Designing a minibinder against a COQ10 START domain protein

A tryptophan on a loop is the landmark of this site, which also runs across a set of largely hydrophobic strands and helices. The target is a coenzyme Q-binding protein COQ10 START domain-containing protein from Oxalobacter, and the binder is a 68-residue miniprotein with two helices. All structures and outcomes here come from a structural model, so they are plausible predictions that no experiment has checked.

Target sequence: MTIVHKSVVLSYSAEQMYALVENIEAYPSFLPWCDSVDVQRDNVNHTAVATISINFCGIRQSFSTCNVNVAPVSIQMRLVRGPFRKLDGRWIFTALNDRQCRVELHLAYEFSHFFLEKLIGPVFDIVTSSLVDSFCERAKKVYG

Starting binder sequence: SRLRRVMRAIEKRYREIKRAFEELLREVAGKVSEEELRELREYIEQLLRDFVFAATFLMFMAGPFLRN

Predicted complex (target, then binder):
């Protein structure tokens, strides 16, 4: 099992940073391979099931996540179905004060195919190395 | 944008992996039975679908911050 952890302290509130991630209905507007998202929310239990239809390099398929939201503290996204022993992610937003928070990303993955782990590792590196600079850039674009 | 740069890098990785597997299939063609070749091809195709599945999930997770 592989675990990836990224963390940064930003001069934005936990509520502000949580809001940037929470609106999964908007994701098709900026993810080019994402054709649609169908979201079924449970506002009593603070969960959502999202079904995402994708088209990447001519491969058409879908996946579903179960999202557990604890506003403004955390968002967990777990794959509901697939050929994996584990594939999930969690965003954590820790308020340091009213104007600052620590943003954390925790990724945990384990695939049933040994060879797949070797192939996907560089993809995780590409994405996670891009995140360090992005948190502040995105918040600045949205909030000033 | 950063998201498009990340996407292109992942597409490049996918194409490299697919090309390597296509070369493997050509190299073993005629050295294994037709059934063994078909089974290997099916395994490779599933592996590529699983790669795309994992890659798109990761980009889905990280996407809100990569869209700049």
């Amino acid at each position: 099992m592989t675990i990836v952890h990224k963390s940064v302290v930003l001069s934005y509130s936990a509520e502000q940073m949580y809001a940037l991630v929470e609106n999964i209905e908007a994701y098709p507007s900026f993810l080019p391979w994402c054709d649609s998202v169908d979201v079924q929310r449970d506002n009593v239990n603070h969960t959502a099931v999202a079904t995402i239809s994708i088209n990447f390099c001519g491969i058409r398929q879908s996946f579903s996540t179960c999202n557990v939201n604890v506003a403004p503290v955390s968002i967990q996204m777990r794959l509901v179905r697939g050929p994996f022993r584990k594939l999930d992610g969690r965003w954590i937003f820790t308020a340091l004060n009213d104007r600052q928070c620590r943003v954390e990303l925790h990724l945990a993955y384990e695939f049933s195919h040994f060879f797949l782990e070797k192939l996907i590792g560089p993809v995780f590196d590409i994405v996670t190395s891009s995140l360090v600079d992005s948190f502040c850039e995105r918040a600045k674009k949205v909030y000033g | 944008s950063r998201l498009r740069r990340v996407m292109r890098a992942i597409e490049k990785r996918y194409r490299e992996i697919k090309r390597a597997f296509e070369e493997l299939l050509r190299e073993v063609a005629g050295k294994v039975s037709e059934e063994e070749l078909r089974e290997l091809r099916e395994y490779i195709e599933q592996l590529l679908r699983d790669f795309v599945f994992a890659a798109t999930f990761l980009m889905f997770m990280a996407g809100p911050f990569l869209r700049n």

The tryptophan is the target's Trp33, and both binder helices reach it. The second helix makes most of the interface, and a short loop ends the chain near the target's Glu137 and Arg138. Each trial alters the binder and is compared with the best design so far.

Trial 1 makes the substitution Asp50Glu in the second helix, and the predicted effect is neutral. Aspartate hydrogen bonds to the target's His113 and lies against Pro83 and Leu116. The longer glutamate keeps Leu116 and bonds to Ser112 instead. Trading one polar partner for another appears to be an even exchange, and Asp50 stays.

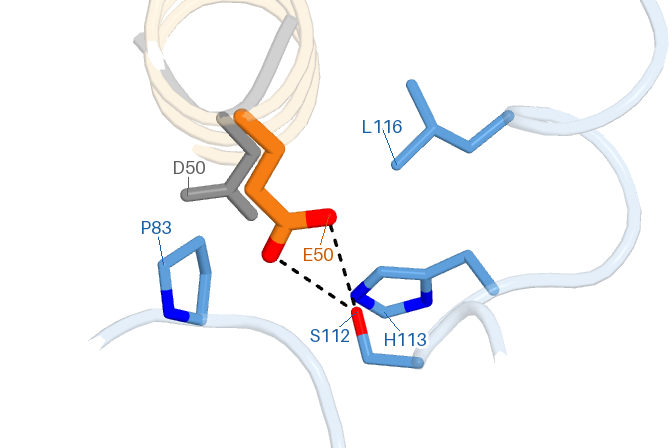
Asp50Glu is shown with the old side chain in gray, the new one in orange, and the target's Pro83, Ser112, His113 and Leu116 in blue. Each close-up shows one of several predicted models, with close polar atoms joined by dashes; some don't hold up in repeat predictions, and the text doesn't count them.

Trial 2 pairs Glu11Gln in the first helix with Arg49Val in the second, and predicted binding is about the same. Glutamine meets the target's Phe56 and Cys57 just as glutamate does. Arg49 rests on the target's Ile59 and has a backbone hydrogen bond with Gln61, whereas valine only grazes both. Neither charge seems essential in this design, and neither substitution is kept.

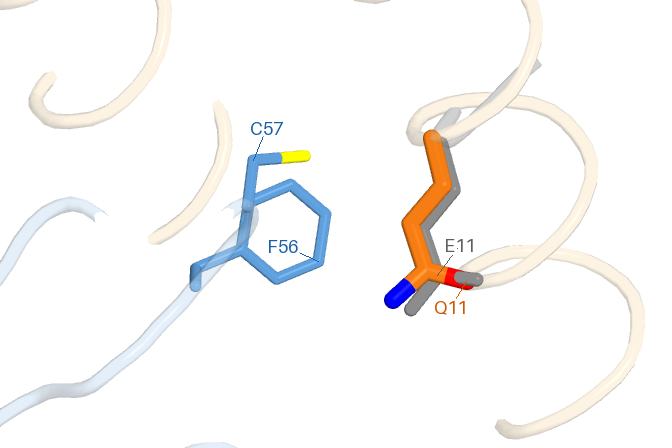
Glu11Gln is shown beside the target's Phe56 and Cys57.

In trial 3, Phe60Leu in the second helix gives an equally good predicted binder. Leucine reaches the same target residues as the ring, namely Tyr27, Ile52, Phe63 and Met77, and adds a backbone hydrogen bond with Tyr27. An aliphatic side chain can evidently cover this surface too, but with no gain, Phe60 remains.

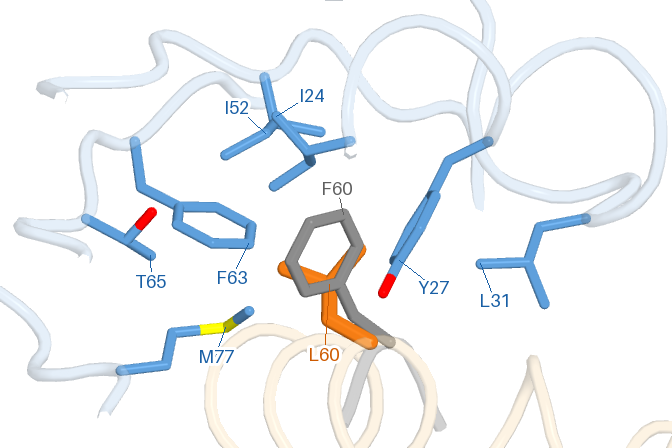
Phe60Leu is shown among target residues including Tyr27, Ile52, Phe63 and Met77.

Trial 4 tests Met59Ala, also in the second helix, and the design is expected to be a weaker binder. Methionine spans the target's Trp33 and Phe56, while alanine reaches only Trp33. A flexible, nonpolar chain fits well against aromatic rings, and cutting it to a methyl group probably leaves space unfilled. The substitution is dropped.

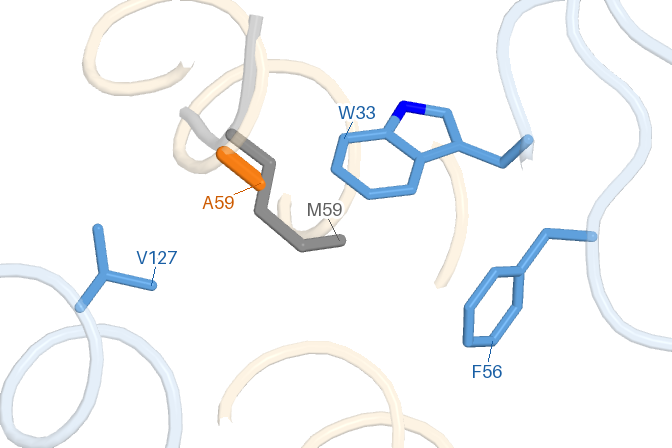
Met59Ala is shown with the target's Trp33, Phe56 and Val127.

Trial 5 puts Met59Leu at the same position, with no appreciable change in predicted binding. Leucine, like methionine, touches both Trp33 and Phe56 of the target. Set beside the alanine result, this suggests that nonpolar bulk matters more here than the sulfur or the exact shape. Met59 is retained.

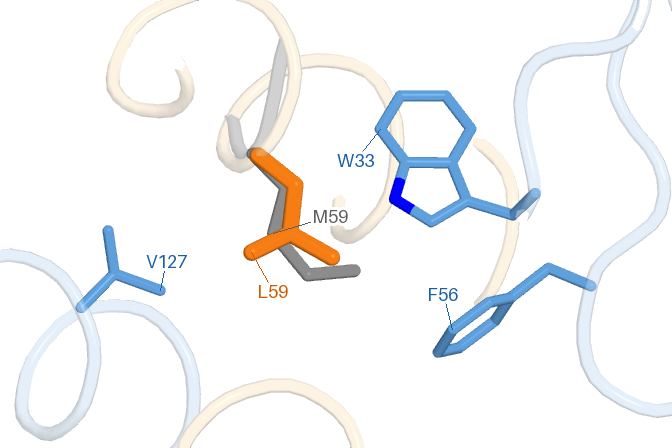
Met59Leu is shown with the target's Trp33, Phe56 and Val127.

With Phe57Ala in the second helix, trial 6 yields a poorer predicted binder. The phenylalanine ring lies across the target's Phe63, Thr65, Leu79, Leu87 and Asp88, and alanine keeps only Phe63. The likely cost is the loss of a broad, mostly hydrophobic contact with the target's strands, so Phe57 stays.

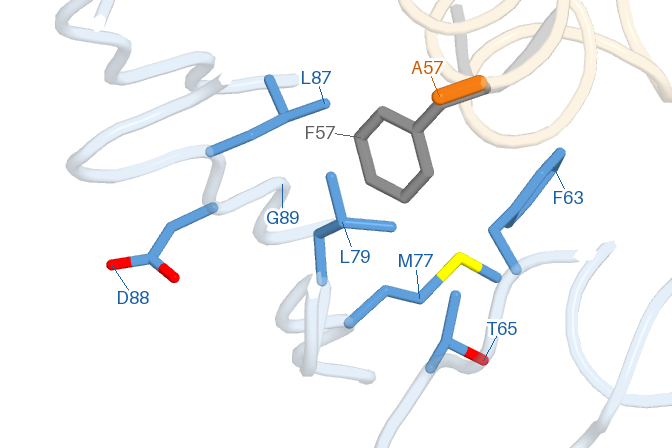
Phe57Ala is shown among target residues including Phe63, Thr65, Leu79, Leu87 and Asp88.

Trial 7 combines Arg2Asn, at the start of the first helix, with Phe65Tyr, near the end of the second, and the predicted effect is negative. Asparagine hydrogen bonds to the target's Ser134 but cannot replace the arginine's salt bridge with Glu137. Tyrosine keeps the target's Val21, Trp91 and Phe135 and gains a backbone hydrogen bond with Ser134, but loses Met17, Leu20 and Arg138. The missing charge or a hydroxyl in nonpolar surroundings could each be responsible. Both substitutions are discarded.

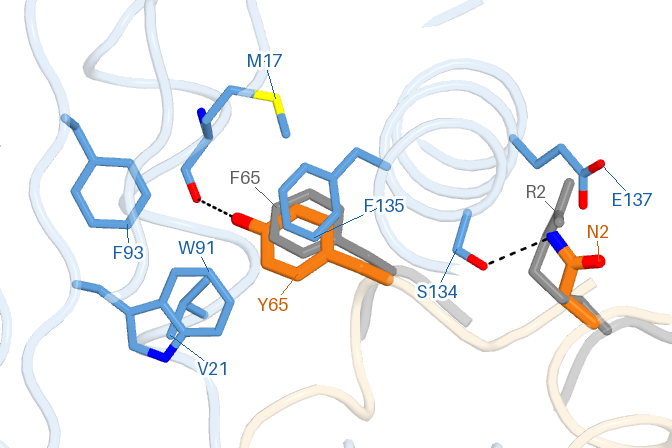
Phe65Tyr and Arg2Asn are shown with target residues including Met17, Val21, Trp91, Ser134, Phe135 and Glu137.

Trial 8 introduces Val52Ala in the second helix, and this design is expected to be a stronger binder. Both side chains touch the target's Phe56 and Ile59, so the local contacts do not explain the gain. Alanine favors a helix more than branched valine does, and its small size may let the binder settle differently. Consistent with a small shift, the binder's Ile10 now reaches the target's Trp33. This becomes the best design so far, and Ala52 is carried forward.

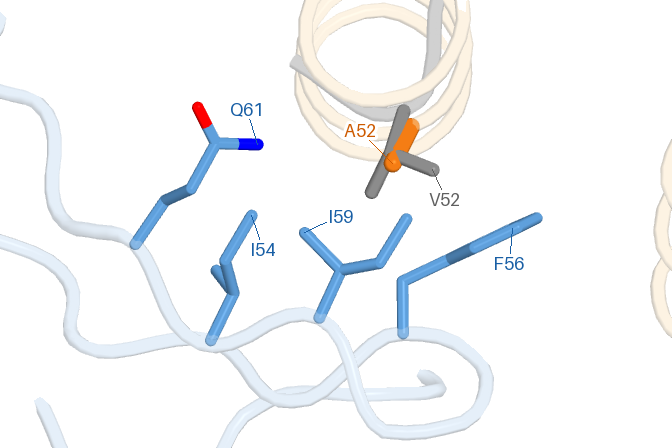
Val52Ala is shown with the target's Ile54, Phe56, Ile59 and Gln61.

Trial 9 makes Glu11Asp and Leu48Val together, giving a much poorer predicted binder. In the best design so far, Glu11 hydrogen bonds to the target's Trp33 and lies against both it and Cys57. The shorter aspartate loses Trp33 and only brushes Cys57. Position 48, in the second helix, hardly meets the target's Ile59 before or after. Lost reach at position 11 would fit the earlier tolerance of glutamine, but valine could also unsettle its helix. Neither is kept.

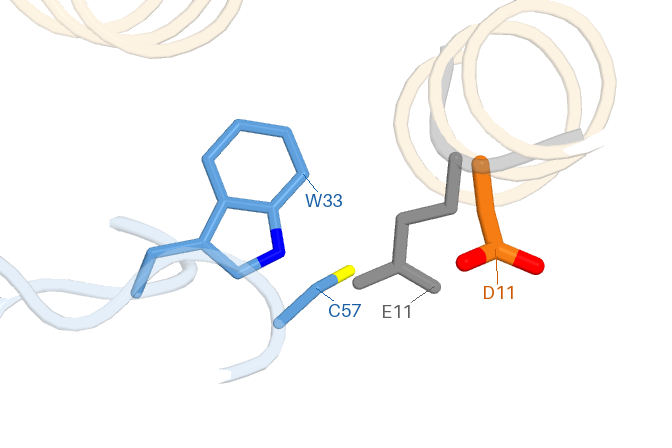
Glu11Asp is shown beside the target's Trp33 and Cys57.

For trial 10, Met7Gln in the first helix comes with Phe60Tyr, and the predicted effect is positive. Glutamine preserves the methionine's contacts with the target's Pro32 and Trp33. Tyrosine gives up the target's Phe63 but keeps Tyr27, Leu31, Ile52 and Met77, and it forms hydrogen bonds with Thr65 and Asn67. A hydroxyl that finds polar partners beside a hydrophobic surface is an attractive explanation, although neither substitution is tested alone. Both join the best design so far.

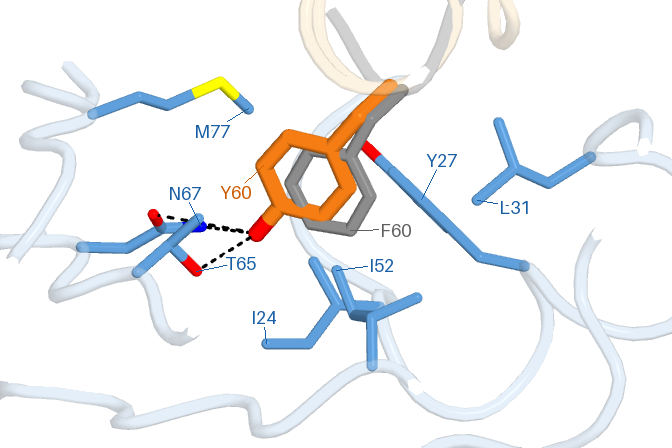
Phe60Tyr is shown among target residues including Tyr27, Ile52, Thr65, Asn67 and Met77.

Trial 11 brings in Thr56Tyr in the second helix and Arg67Val in the closing loop, and the result is expected to be a far weaker binder. Threonine sits among the target's Trp33, Ile54 and Phe63. Tyrosine also reaches Leu31, Cys34 and Ile52, but more contact can mean crowding. Valine, meanwhile, makes no lasting contact, whereas Arg67 lies against the target's Phe30 and, despite the like charge, Arg138. The two effects cannot be separated, and both substitutions are dropped.

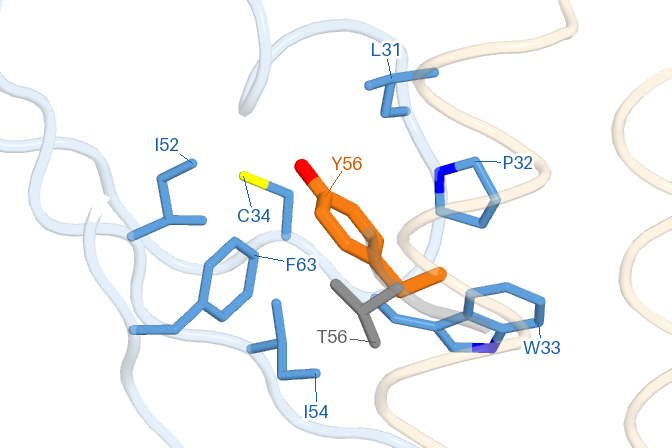
Thr56Tyr is shown among target residues including Leu31, Trp33, Cys34, Ile52, Ile54 and Phe63.

In trial 12, Leu66Asp at the end of the second helix makes a poorer predicted binder. Both residues touch the target's Leu131, but a carboxylate is a poor partner for leucine, and the target's nearby Asp133 may repel it. The salt bridge from the binder's Arg2 to the target's Glu137 also disappears. Leu66 stays.

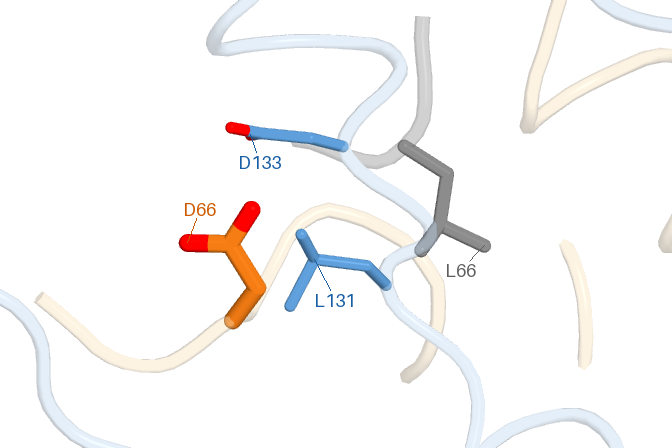
Leu66Asp is shown near the target's Leu131 and Asp133, with the old binder laid onto the new pose.

Trial 13 tries Phe65Ala, and predicted binding holds about level. Alanine loses the ring's contacts with the target's Met17, Leu20, Val21, Ser134 and Arg138. It keeps Trp91 and Phe135, and its backbone hydrogen bonds to that of Phe135. The contacts do not explain why so large a loss is tolerated, a reminder that a well-surrounded side chain need not be essential. Phe65 is retained.

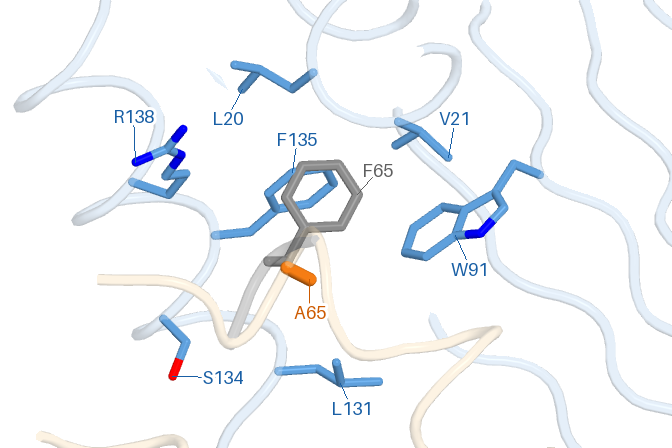
Phe65Ala is shown among target residues including Leu20, Val21, Trp91, Phe135 and Arg138.

Trial 14 makes Met59Asn, and the predicted effect is strongly negative. In the best design so far, methionine lies against the target's Pro32 and Trp33, while asparagine keeps only Trp33. Its amide probably gives up water without finding a hydrogen bond partner. Together with the alanine and leucine results, this points to a need for a sizeable nonpolar side chain, and Met59 stays.

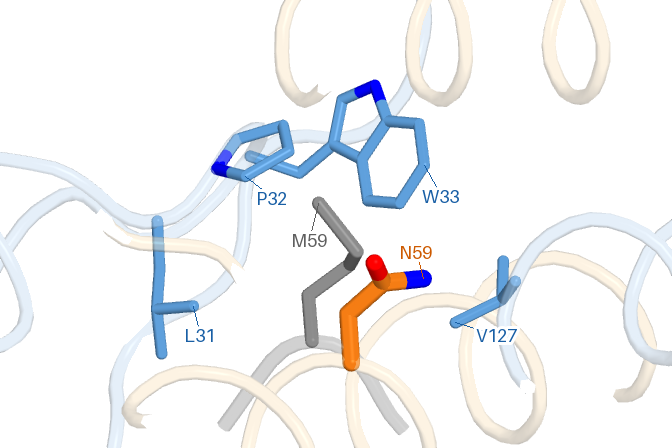
Met59Asn is shown with the target's Leu31, Pro32, Trp33 and Val127.

With Phe51His in the second helix, the design of trial 15 is expected to be a much weaker binder. Phenylalanine bridges the target's Phe56, Leu119 and Ile120, and histidine holds only Ile120. Although histidine is also aromatic, its smaller, polar ring seems ill suited to this oily patch. The substitution is not kept.

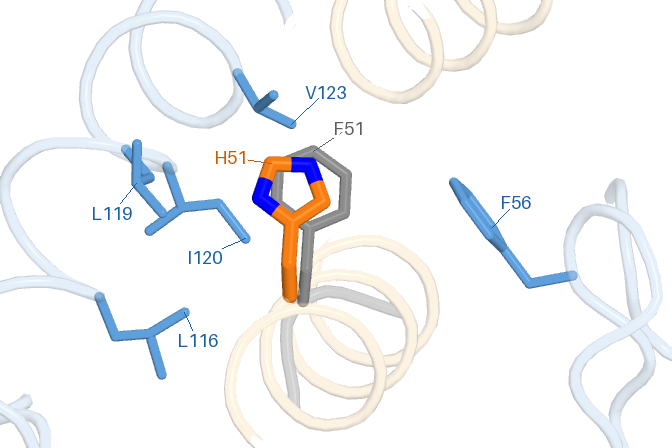
Phe51His is shown among target residues including Phe56, Leu119 and Ile120.

Trial 16 makes Phe53Ile in the second helix and produces a better predicted binder. The ring touches the target's Gln61, Phe63, Leu79, Gly82 and Pro83, whereas isoleucine meets just Phe63 and Leu79. Nearby, the binder's Thr56 gains contact with the target's Leu31, and its Phe57 with the target's Met77. A more compact hydrophobic side chain may let the helix seat better. Ile53 is carried forward.

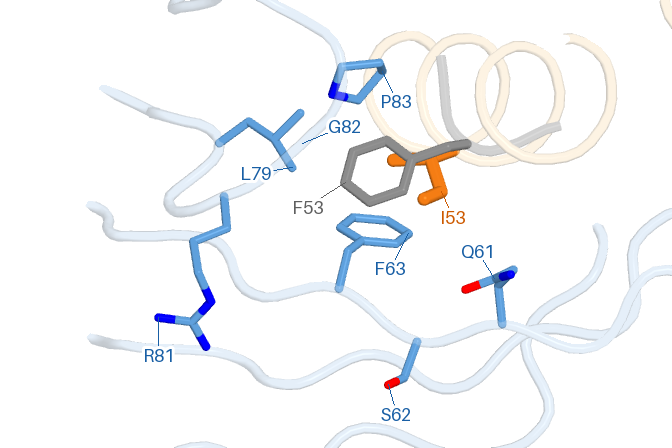
Phe53Ile is shown among target residues including Gln61, Phe63, Leu79, Gly82 and Pro83.

The best design overall carries Met7Gln, Val52Ala, Phe53Ile and Phe60Tyr. It is a far better predicted binder than the starting design, and its interface is modelled with confidence.

Final binder sequence: SRLRRVQRAIEKRYREIKRAFEELLREVAGKVSEEELRELREYIEQLLRDFAIAATFLMYMAGPFLRN

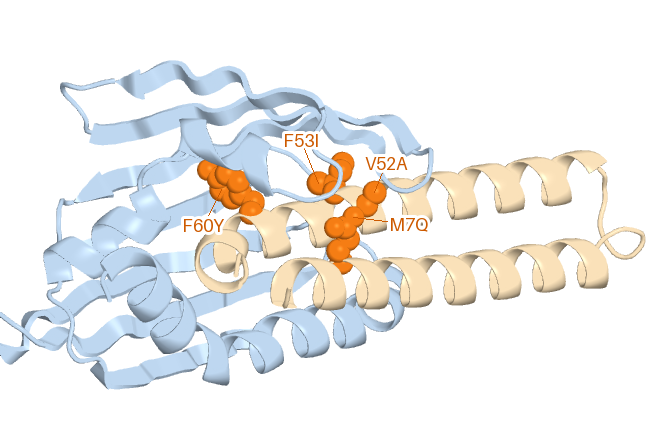
The whole final complex is shown with the target in pale blue, the binder in pale orange, and the side chains that differ from the start as orange spheres.

For this target, the predictions favor a hydrophobic second helix with side chains sized to their places. Binder position 51 prefers phenylalanine against the target's Phe56, Leu119 and Ile120, and position 57 needs bulk against the strands around Leu79 and Leu87. Position 59 takes methionine or leucine beside the target's Trp33, and position 66 suits leucine beside Leu131. Smaller residues do better at binder positions 52 and 53, with alanine and isoleucine respectively, while position 65 tolerates alanine.

Polar groups seem most useful where they have partners. The predictions favor the binder's Tyr60, which bonds to the target's Thr65 and Asn67, in combination with Gln7. On the evidence of paired substitutions only, they also favor keeping the binder's Arg2 for the target's Glu137, a residue at position 11 long enough to reach Trp33, and Thr56 and Arg67 as they are. They disfavor alanine at binder positions 57 and 59, aspartate at 66, and above all asparagine at 59 or histidine at 51.